Scientist: The target is a Flavobacteriaceae arsenate reductase: MGIFATNKNQITLIYNSETSVGKQIYSYVVDSKREVRTIDSSKTSITPTQWVEISKELGLEINQLINKEDPDFKKNFNKEIKLENQDWLKIIVNNPELIKFSILIIKNSFYILDTPSDFLKFTKDQED

The starting antibody Fv, numbered sequentially along each chain, is: VH: QVQLKESGPGLVAPSQSLSITCTVSGFSLTIAKMHWVRQPPGKGLEWLGIIFGFGIPLYDSALMSRLSISKDNSKSQVFLKMNSLQSTDTAMYYCASSWLSEDDYIEYWGQGTLVTVSA VL: DVLMTQTPLSLPVSLGDQASISCRSSQIVTFNPNDTYLEWYLQKPGQSPKLLIYKASNRFSGVPDRFSGSGSGTDFTLKISGVEAEDLGVYYCFQNLLAPDTFGGGTQLEIK

A model of the two together, with the target as the first chain:
């Protein structure tokens, strides 16, 4: 699995506690009474290599981790502006709150959580 | 022909604010990444920050509470503002450019502008 | 933040000598096997810095082949074979993978 994997039975949640949605997702996951490793991206620096692993496992390009419709980008956006992956990574590492979803890692598989209820889809996995 | 030129206040009193303008010619700011770097007299280079083509800045961690980098693409100008100046902010201030390229390096530097913080 | 440590701080040489300057980063600045975000700059007295080496080992256009860079991960070296008078000045390593981007403390190359 790469850099994030520590234990095949480990559930890992990557979230941002500076966002309301991140706090809500955190509460849902912790309240599940599963043993969950949590990584708060606002307090723990996620490296460029780790972000590349996340994007690869999610099937996304680096620039797709960020919602370009976000007002913070639209204010200064010129559609002719392009950045290399290195630049996107540098931005993401220093501004992890620009990634508006949380990431759930179960048995080396990576999943996007956009809302707290998205986690409920994975509570059935252990029962099945 | 690429040119970068910094214009700053020269002498500034402590606790005041610094404003420096970098005027560029020979390229569009939308395709460049613009750095600010300073060098205290007799000392090494210190990276202050960068601003990307669409206007997102990143800053030195120790100085970020006092720094603001912005730009005006239509005027070909990049701005550095630093608040709450101290004598340790006395330095030569450079603007510098790198391209949107996989070979990301700083290619062009301005001549620098000296800012002295003294009563 | 990535701390860049250069050694030596001062390097006195005779013209024609080989010079070797070390730069060590506190974190890995190589991203993927072929992408090392480590550069070397020379600042001659009274001038702005000038690029010598990018991606650890690539000479910038117009830089003489007596300059060579090597290393990956956290340990980097700039070598100058046959030092010339025009090579005198202060050499800085610079990483630009992890913001804040950081310079080393500098190595002054001088005639002994």
């Amino acid at each position: 699995m790469g850099i994030f994997a520590t234990n095949k039975n480990q559930i890992t949640l990557i979230y941002n506690s500076e966002t309301s949605v991140g706090k809500q997702i955190y509460s849902y996951v912790v309240d599940s009474k599963r043993e969950v490793r949590t990584i708060d991206s606002s307090k723990t620096s996620i490296t460029p290599t780790q972000w590349v692993e996340i994007s690869k496992e999610l099937g996304l390009e680096i620039n797709q981790l960020i919602n370009k419709e976000d007002p913070d980008f639209k204010k200064n956006f010129n559609k002719e502006i392009k950045l290399e992956n290195q630049d996107w990574l540098k931005i993401i590492v220093n501004n992890p709150e620009l990634i508006k979803f949380s990431i759930l890692i179960i048995k080396n598989s990576f999943y996007i959580l956009d809302t707290p209820s998205d986690f409920l889809k994975f509570t059935k996995d252990q029962e099945d | 022909q690429v040119q970068l030129k910094e214009s700053g206040p020269g002498l500034v009193a402590p606790s005041q604010s610094l404003s420096i303008t970098c005027t560029v010619s020979g390229f569009s700011l939308t395709i460049a990444k613009m750095h600010w770097v300073r060098q205290p007299p007799g000392k090494g280079l210190e990276w202050l920050g960068i601003i990307f083509g669409f206007g997102i800045p990143l800053y030195d961690s120790a100085l970020m509470s006092r720094l603001s980098i912005s730009k005006d693409n239509s005027k070909s100008q990049v701005f550095l503002k630093m608040n709450s100046l101290q004598s340790t902010d006395t330095a030569m201030y450079y603007c510098a450019s790198s391209w949107l390229s996989e070979d990301d390096y700083i290619e062009y530097w301005g001549q620098g502008t000296l800012v002295t913080v003294s009563a | 933040d990535v701390l860049m440590t250069q050694t030596p701080l001062s390097l006195p040489v005779s013209l024609g000598d080989q010079a070797s300057i070390s730069c060590r980063s506190s974190q890995i600045v190589t991203f993927n096997p072929n992408d090392t975000y480590l550069e070397w700059y020379l600042q001659k007295p009274g001038q702005s810095p000038k690029l010598l080496i990018y991606k650890a080992s690539n000479r910038f256009s117009g830089v003489p082949d007596r300059f060579s860079g090597s290393g990956s991960g956290t340990d980097f070296t700039l070598k100058i074979s046959g030092v010339e008078a025009e090579d005198l000045g202060v050499y800085y390593c610079f990483q630009n993978l992890l913001a804040p981007d950081t310079f080393g403390g500098g190595t002054q190359l001088e005639i002994k």

All structures and binding effects here are predicted, not measured.

Could heavy-chain L100I+D104E weaken the interaction?

Colleague: Yes, it likely does. In CDR-H3, Leu100 grazes the target and Asp104 sits near the target's like-charged Asp87. Glutamate keeps that charge, but without a reliable pose, neither replacement can be blamed.

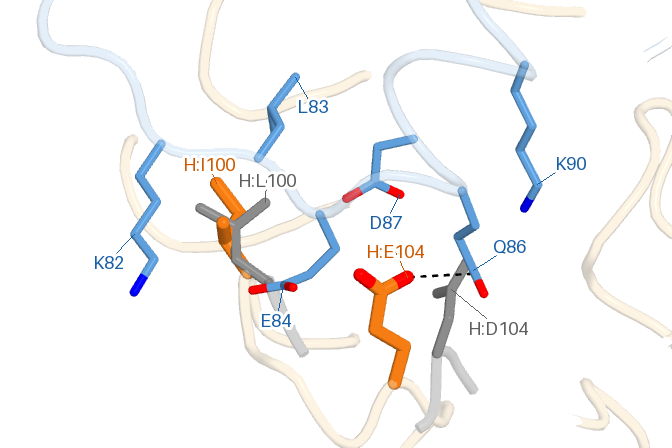
Heavy-chain L100I+D104E near target Glu84 and Asp87, with old side chains gray, new ones orange and target residues blue. Here and below, any dashes link polar atoms that lie close in one sampled model; only those that persist from model to model count as bonds in the text.

Scientist: What happens to affinity with light-chain L97F?

Colleague: Predicted affinity falls. Leu97 in CDR-L3 only brushes the target's Lys90, and the ring's placement is uncertain, so contacts don't explain the loss.

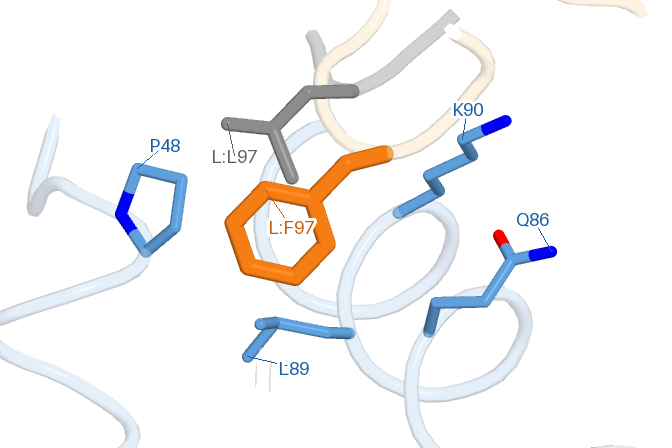
Light-chain L97F near target Gln86 and Lys90.

Scientist: Would heavy-chain F54A+D104Y with light-chain F31S+A99H strengthen the grip?

Colleague: No, the modelled grip weakens sharply, with no dependable pose. Heavy-chain Phe54 in CDR-H2 lies against the target's Phe73, Ile81, Leu83, Trp88 and Ile91, while light-chain Phe31 covers its Pro48, Val52 and Leu89. Removing both rings plausibly costs hydrophobic packing.

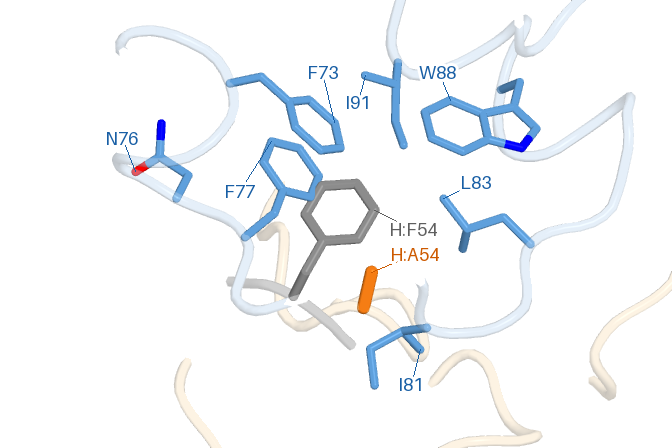
Heavy-chain F54A near target Phe73, Trp88 and Ile91.

Scientist: Suppose we swap in heavy-chain F54Y+I56L and light-chain L98G+D101H. An upgrade?

Colleague: No, a large predicted downgrade, and the pose is unclear. Light-chain Asp101 can no longer supply its salt bridge to the target's Lys90, and glycine lacks the side chain that met target Pro48. Both heavy-chain replacements also alter hydrophobic contacts, so the cause isn't isolated.

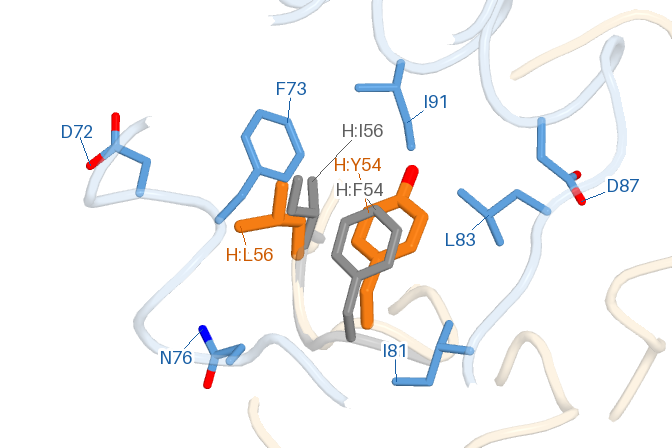
Heavy-chain F54Y+I56L, overlaid on the earlier pose, near target Phe73 and Ile91.

Scientist: Could heavy-chain S101D weaken the interaction?

Colleague: Yes, probably. Ser101 just reaches the target's Glu84. Aspartate might be repelled there, although no trustworthy pose confirms it.

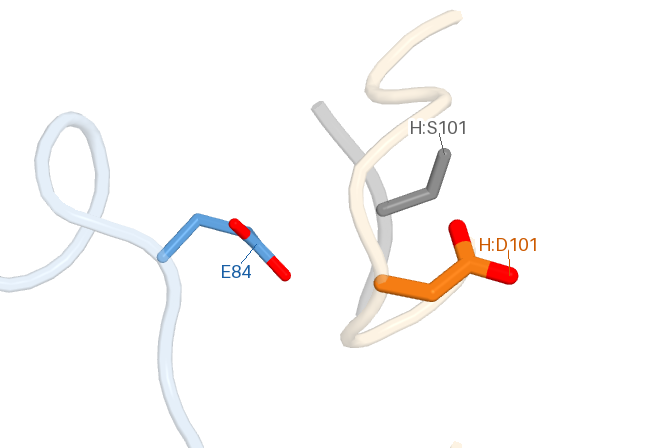
Heavy-chain S101D near target Glu84.

Scientist: How does affinity respond to heavy-chain F52P+S101A with light-chain A99V+D101S?

Colleague: It is predicted to plunge, leaving no convincing pose. Heavy-chain Phe52 had rested on the target's Asp87 and Ile91. Proline removes that ring and may distort CDR-H2, while light-chain serine gives up the charge paired with target Lys90.

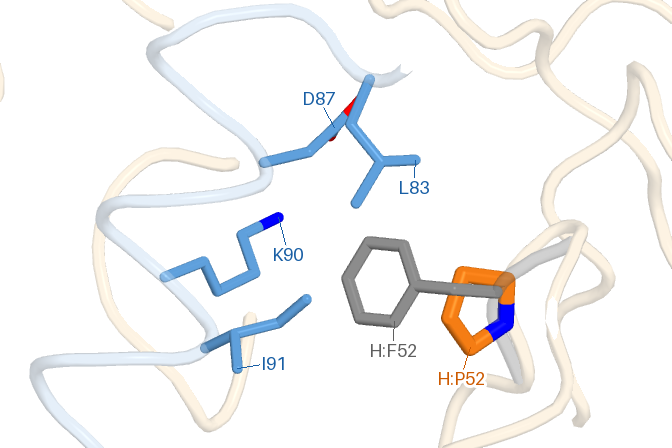
Heavy-chain F52P, overlaid on the earlier pose, near target Asp87 and Ile91.

Scientist: Would heavy-chain F52L tighten the grip?

Colleague: No, it is expected to loosen it. The pose is uncertain, but leucine, though hydrophobic, may cover the target's Asp87 and Ile91 less well than a flat ring.

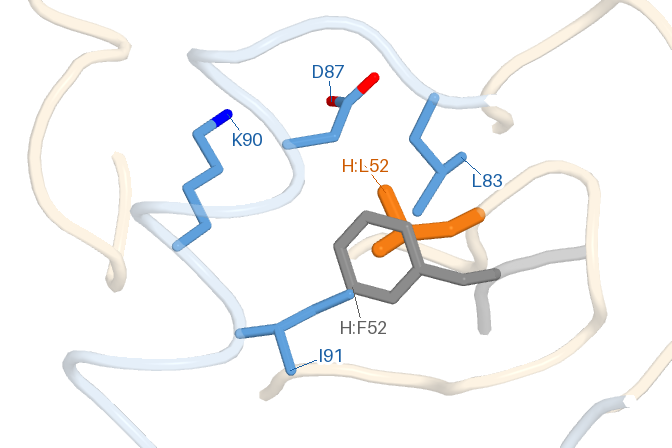
Heavy-chain F52L near target Asp87 and Ile91.

Scientist: Would light-chain F31Y be an upgrade?

Colleague: Yes, a predicted upgrade, and it becomes the working design. This CDR-L1 ring keeps the target's Pro48, Val52 and Leu89, and trades Thr49 for Gln86. Tyrosine may suit the border between hydrophobic and polar surface, though no hydrogen bond appears.

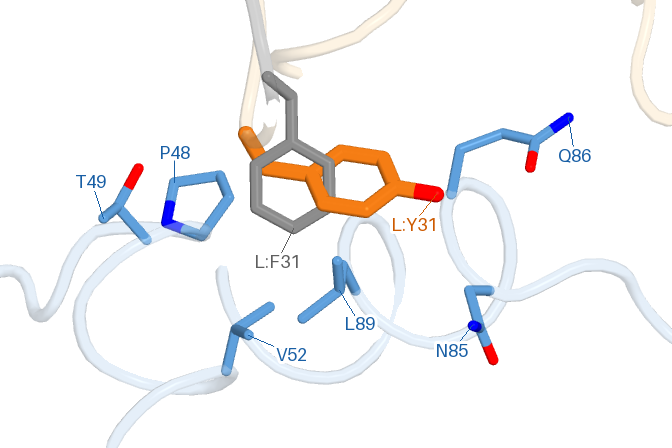
Light-chain F31Y near target Pro48, Val52, Gln86 and Leu89.

Scientist: Could heavy-chain W99Y+D104T with light-chain D35N+L97F weaken the interaction?

Colleague: Unlikely; it should strengthen it, and the working design takes all four. Thr104 removes a negative charge beside the target's Asp87, plausibly easing repulsion. Phe97 now leans on target Gln86, and heavy-chain Thr30 gains a hydrogen bond to target Asn78, though heavy-chain Ser101 loses one to Gln86. Tyr99 and Asn35 make no lasting contact.

L97F alone scored against the starting design as a loss, so context seems to matter, and no single replacement earns the credit.

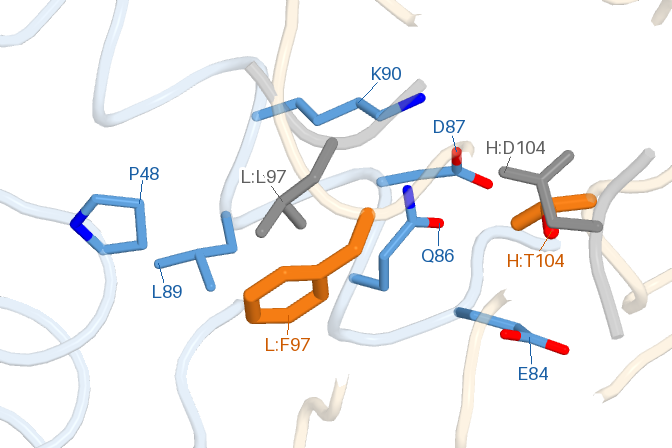
Light-chain L97F and heavy-chain D104T near target Glu84, Gln86 and Asp87.

Scientist: What happens to affinity with heavy-chain D103K and light-chain A56V?

Colleague: Computed affinity rises, and both join the working design. Asp103 sat near the target's Glu84, so its removal may relieve another repulsion. Neither new side chain steadily touches the target, but heavy-chain Ser101 and Glu102 gain hydrogen bonds to the backbone of target Lys82, and Ser101 meets its Ile81. CDR-H3 may settle closer, though the replacements' effects aren't separated.

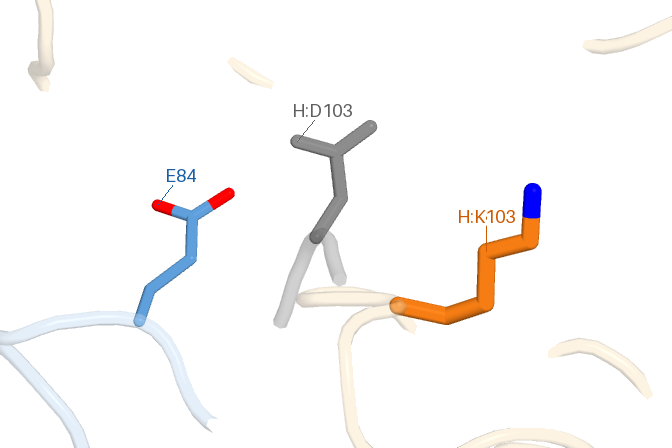
Heavy-chain D103K near target Glu84.

Scientist: Would light-chain N32D strengthen the grip?

Colleague: No, predicted binding stays roughly where it was. Neither residue holds a target contact. Neighboring Tyr31 picks up the target's Val52, but the working design stays unchanged.

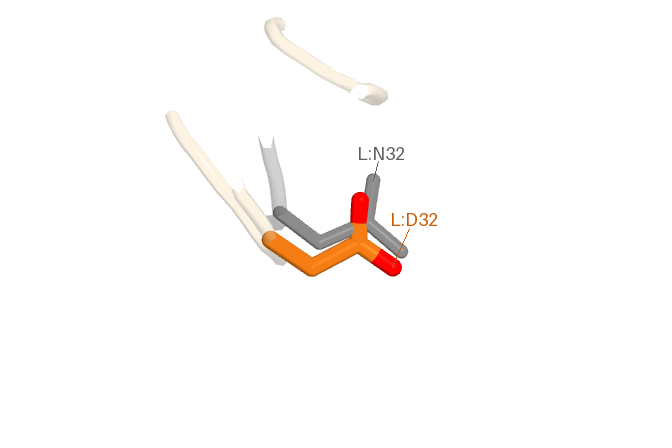
Light-chain N32D, with no target residue close enough to draw.

Scientist: Suppose we introduce heavy-chain L58H with light-chain Y31S+L98Q+D101Q. Is that an upgrade?

Colleague: No, a steep predicted downgrade, without a credible pose. Leu58 lay along the target's Lys90 and Asn94, Tyr31 on its Asn85 and Leu89, and Leu98 on its Pro48. All become more polar while Asp101 loses its charge, so several supports probably go together.

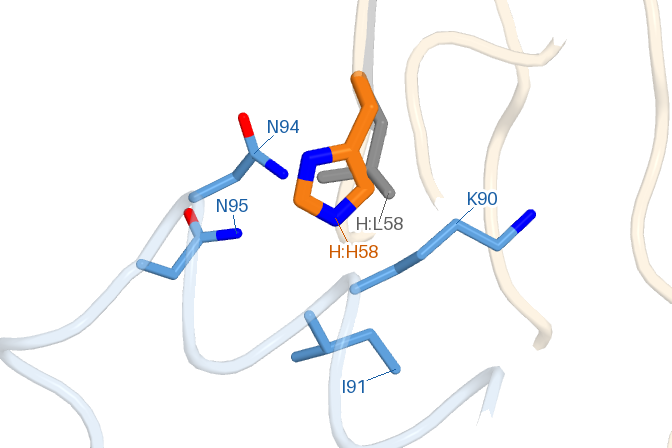
Heavy-chain L58H, overlaid on the earlier pose, near target Lys90 and Asn94.

Scientist: Could heavy-chain F52D+S101E with light-chain Y31F+A99T weaken the interaction?

Colleague: Yes, it likely weakens it greatly, and no pose is reliable. Phe52 covered the target's Leu83, Asp87 and Ile91, and Ser101 bonded to its Lys82 backbone. Both become acidic near an already acidic surface, a plausible penalty. Y31F also undoes an earlier gain.

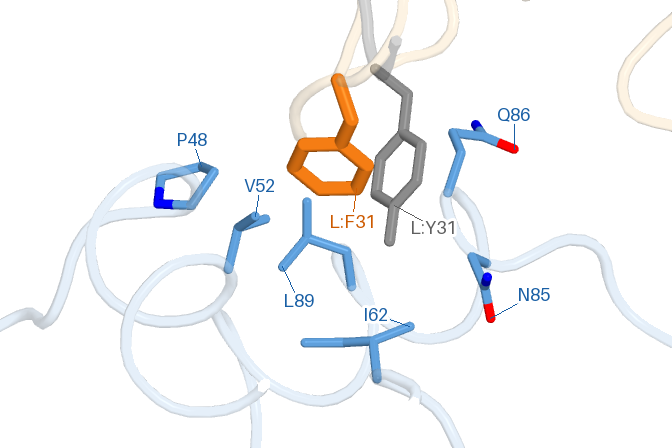
Light-chain Y31F, overlaid on the earlier pose, near target Asn85 and Leu89.

Scientist: Where does affinity go with heavy-chain T30Y+P57N+L58H and light-chain F97Q?

Colleague: Far down in the prediction, and the binder adopts a different pose. Thr30's hydrogen bond to the target's Asn78 disappears, as does Phe97's packing against its Gln86 and Leu89. His58 instead bonds to target Gln126, and Gln97 to target Gln24 and Ser117. These new bonds apparently don't make up for the original site.

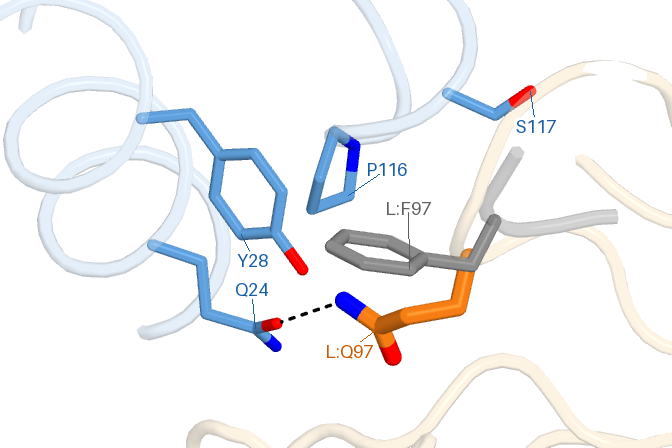
Light-chain F97Q near target Gln24 and Ser117, with the old binder overlaid on the new pose.

Scientist: Would heavy-chain F52L strengthen the current working design's grip?

Colleague: No, the modelled grip is much weaker. Phenylalanine spans the target's Leu83, Asp87 and Ile91, whereas leucine reaches only Ile91. Light-chain Tyr37 also loses its hydrogen bond to target Glu84. With losses in both backgrounds, the ring's breadth seems important.

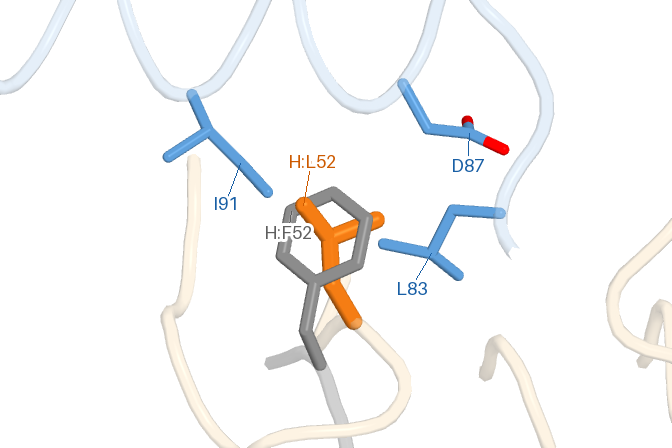
Heavy-chain F52L near target Leu83, Asp87 and Ile91.

Scientist: Suppose we swap in heavy-chain T104V. An upgrade?

Colleague: No, more of a wash in the prediction, so threonine stays. The similarly shaped side chains both sit against the target's Glu84, suggesting the hydroxyl adds little.

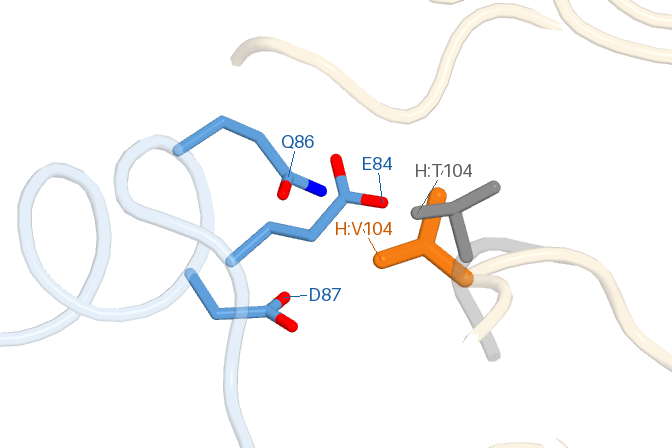
Heavy-chain T104V near target Glu84, Gln86 and Asp87.

Scientist: Which design is best overall?

Colleague: The one carrying heavy-chain W99Y+D103K+D104T and light-chain F31Y+D35N+A56V+L97F. It is predicted to bind far better than the start, with a moderately confident interface.

Its sequence is: VH: QVQLKESGPGLVAPSQSLSITCTVSGFSLTIAKMHWVRQPPGKGLEWLGIIFGFGIPLYDSALMSRLSISKDNSKSQVFLKMNSLQSTDTAMYYCASSYLSEKTYIEYWGQGTLVTVSA VL: DVLMTQTPLSLPVSLGDQASISCRSSQIVTYNPNNTYLEWYLQKPGQSPKLLIYKVSNRFSGVPDRFSGSGSGTDFTLKISGVEAEDLGVYYCFQNFLAPDTFGGGTQLEIK

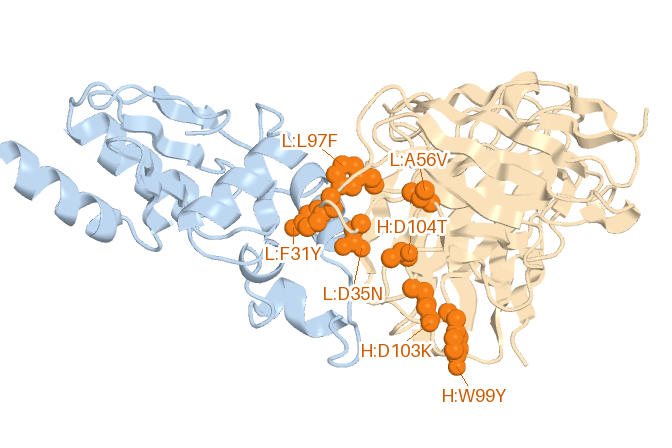
The final complex, with the target pale blue, the binder pale orange and changed side chains as orange spheres.

Scientist: So what does this target want from a binder?

Colleague: The predictions favor aromatic rings on its hydrophobic surface: heavy-chain Phe52 across target Leu83, Asp87 and Ile91, and heavy-chain Phe54 against target Phe73, Ile81 and Trp88. They prefer light-chain Tyr31 beside target Leu89, with Phe97 fitting nearby in the final context. Heavy-chain Leu58 and light-chain Leu98 add nonpolar packing. Phe52 and Tyr31 have the clearest support, since each was varied alone.

The modelled interface also pairs opposite charges: heavy-chain Lys33 with target Asp87, light-chain Lys55 with target Glu84, and light-chain Asp101 with target Lys90. In CDR-H3, the predictions favor serine at 101 and a small neutral residue at 104. They argue against acids at heavy-chain 101, 103 and 104, near the target's Glu84 and Asp87, against shrinking the rings, and against giving up the salt bridge to Lys90.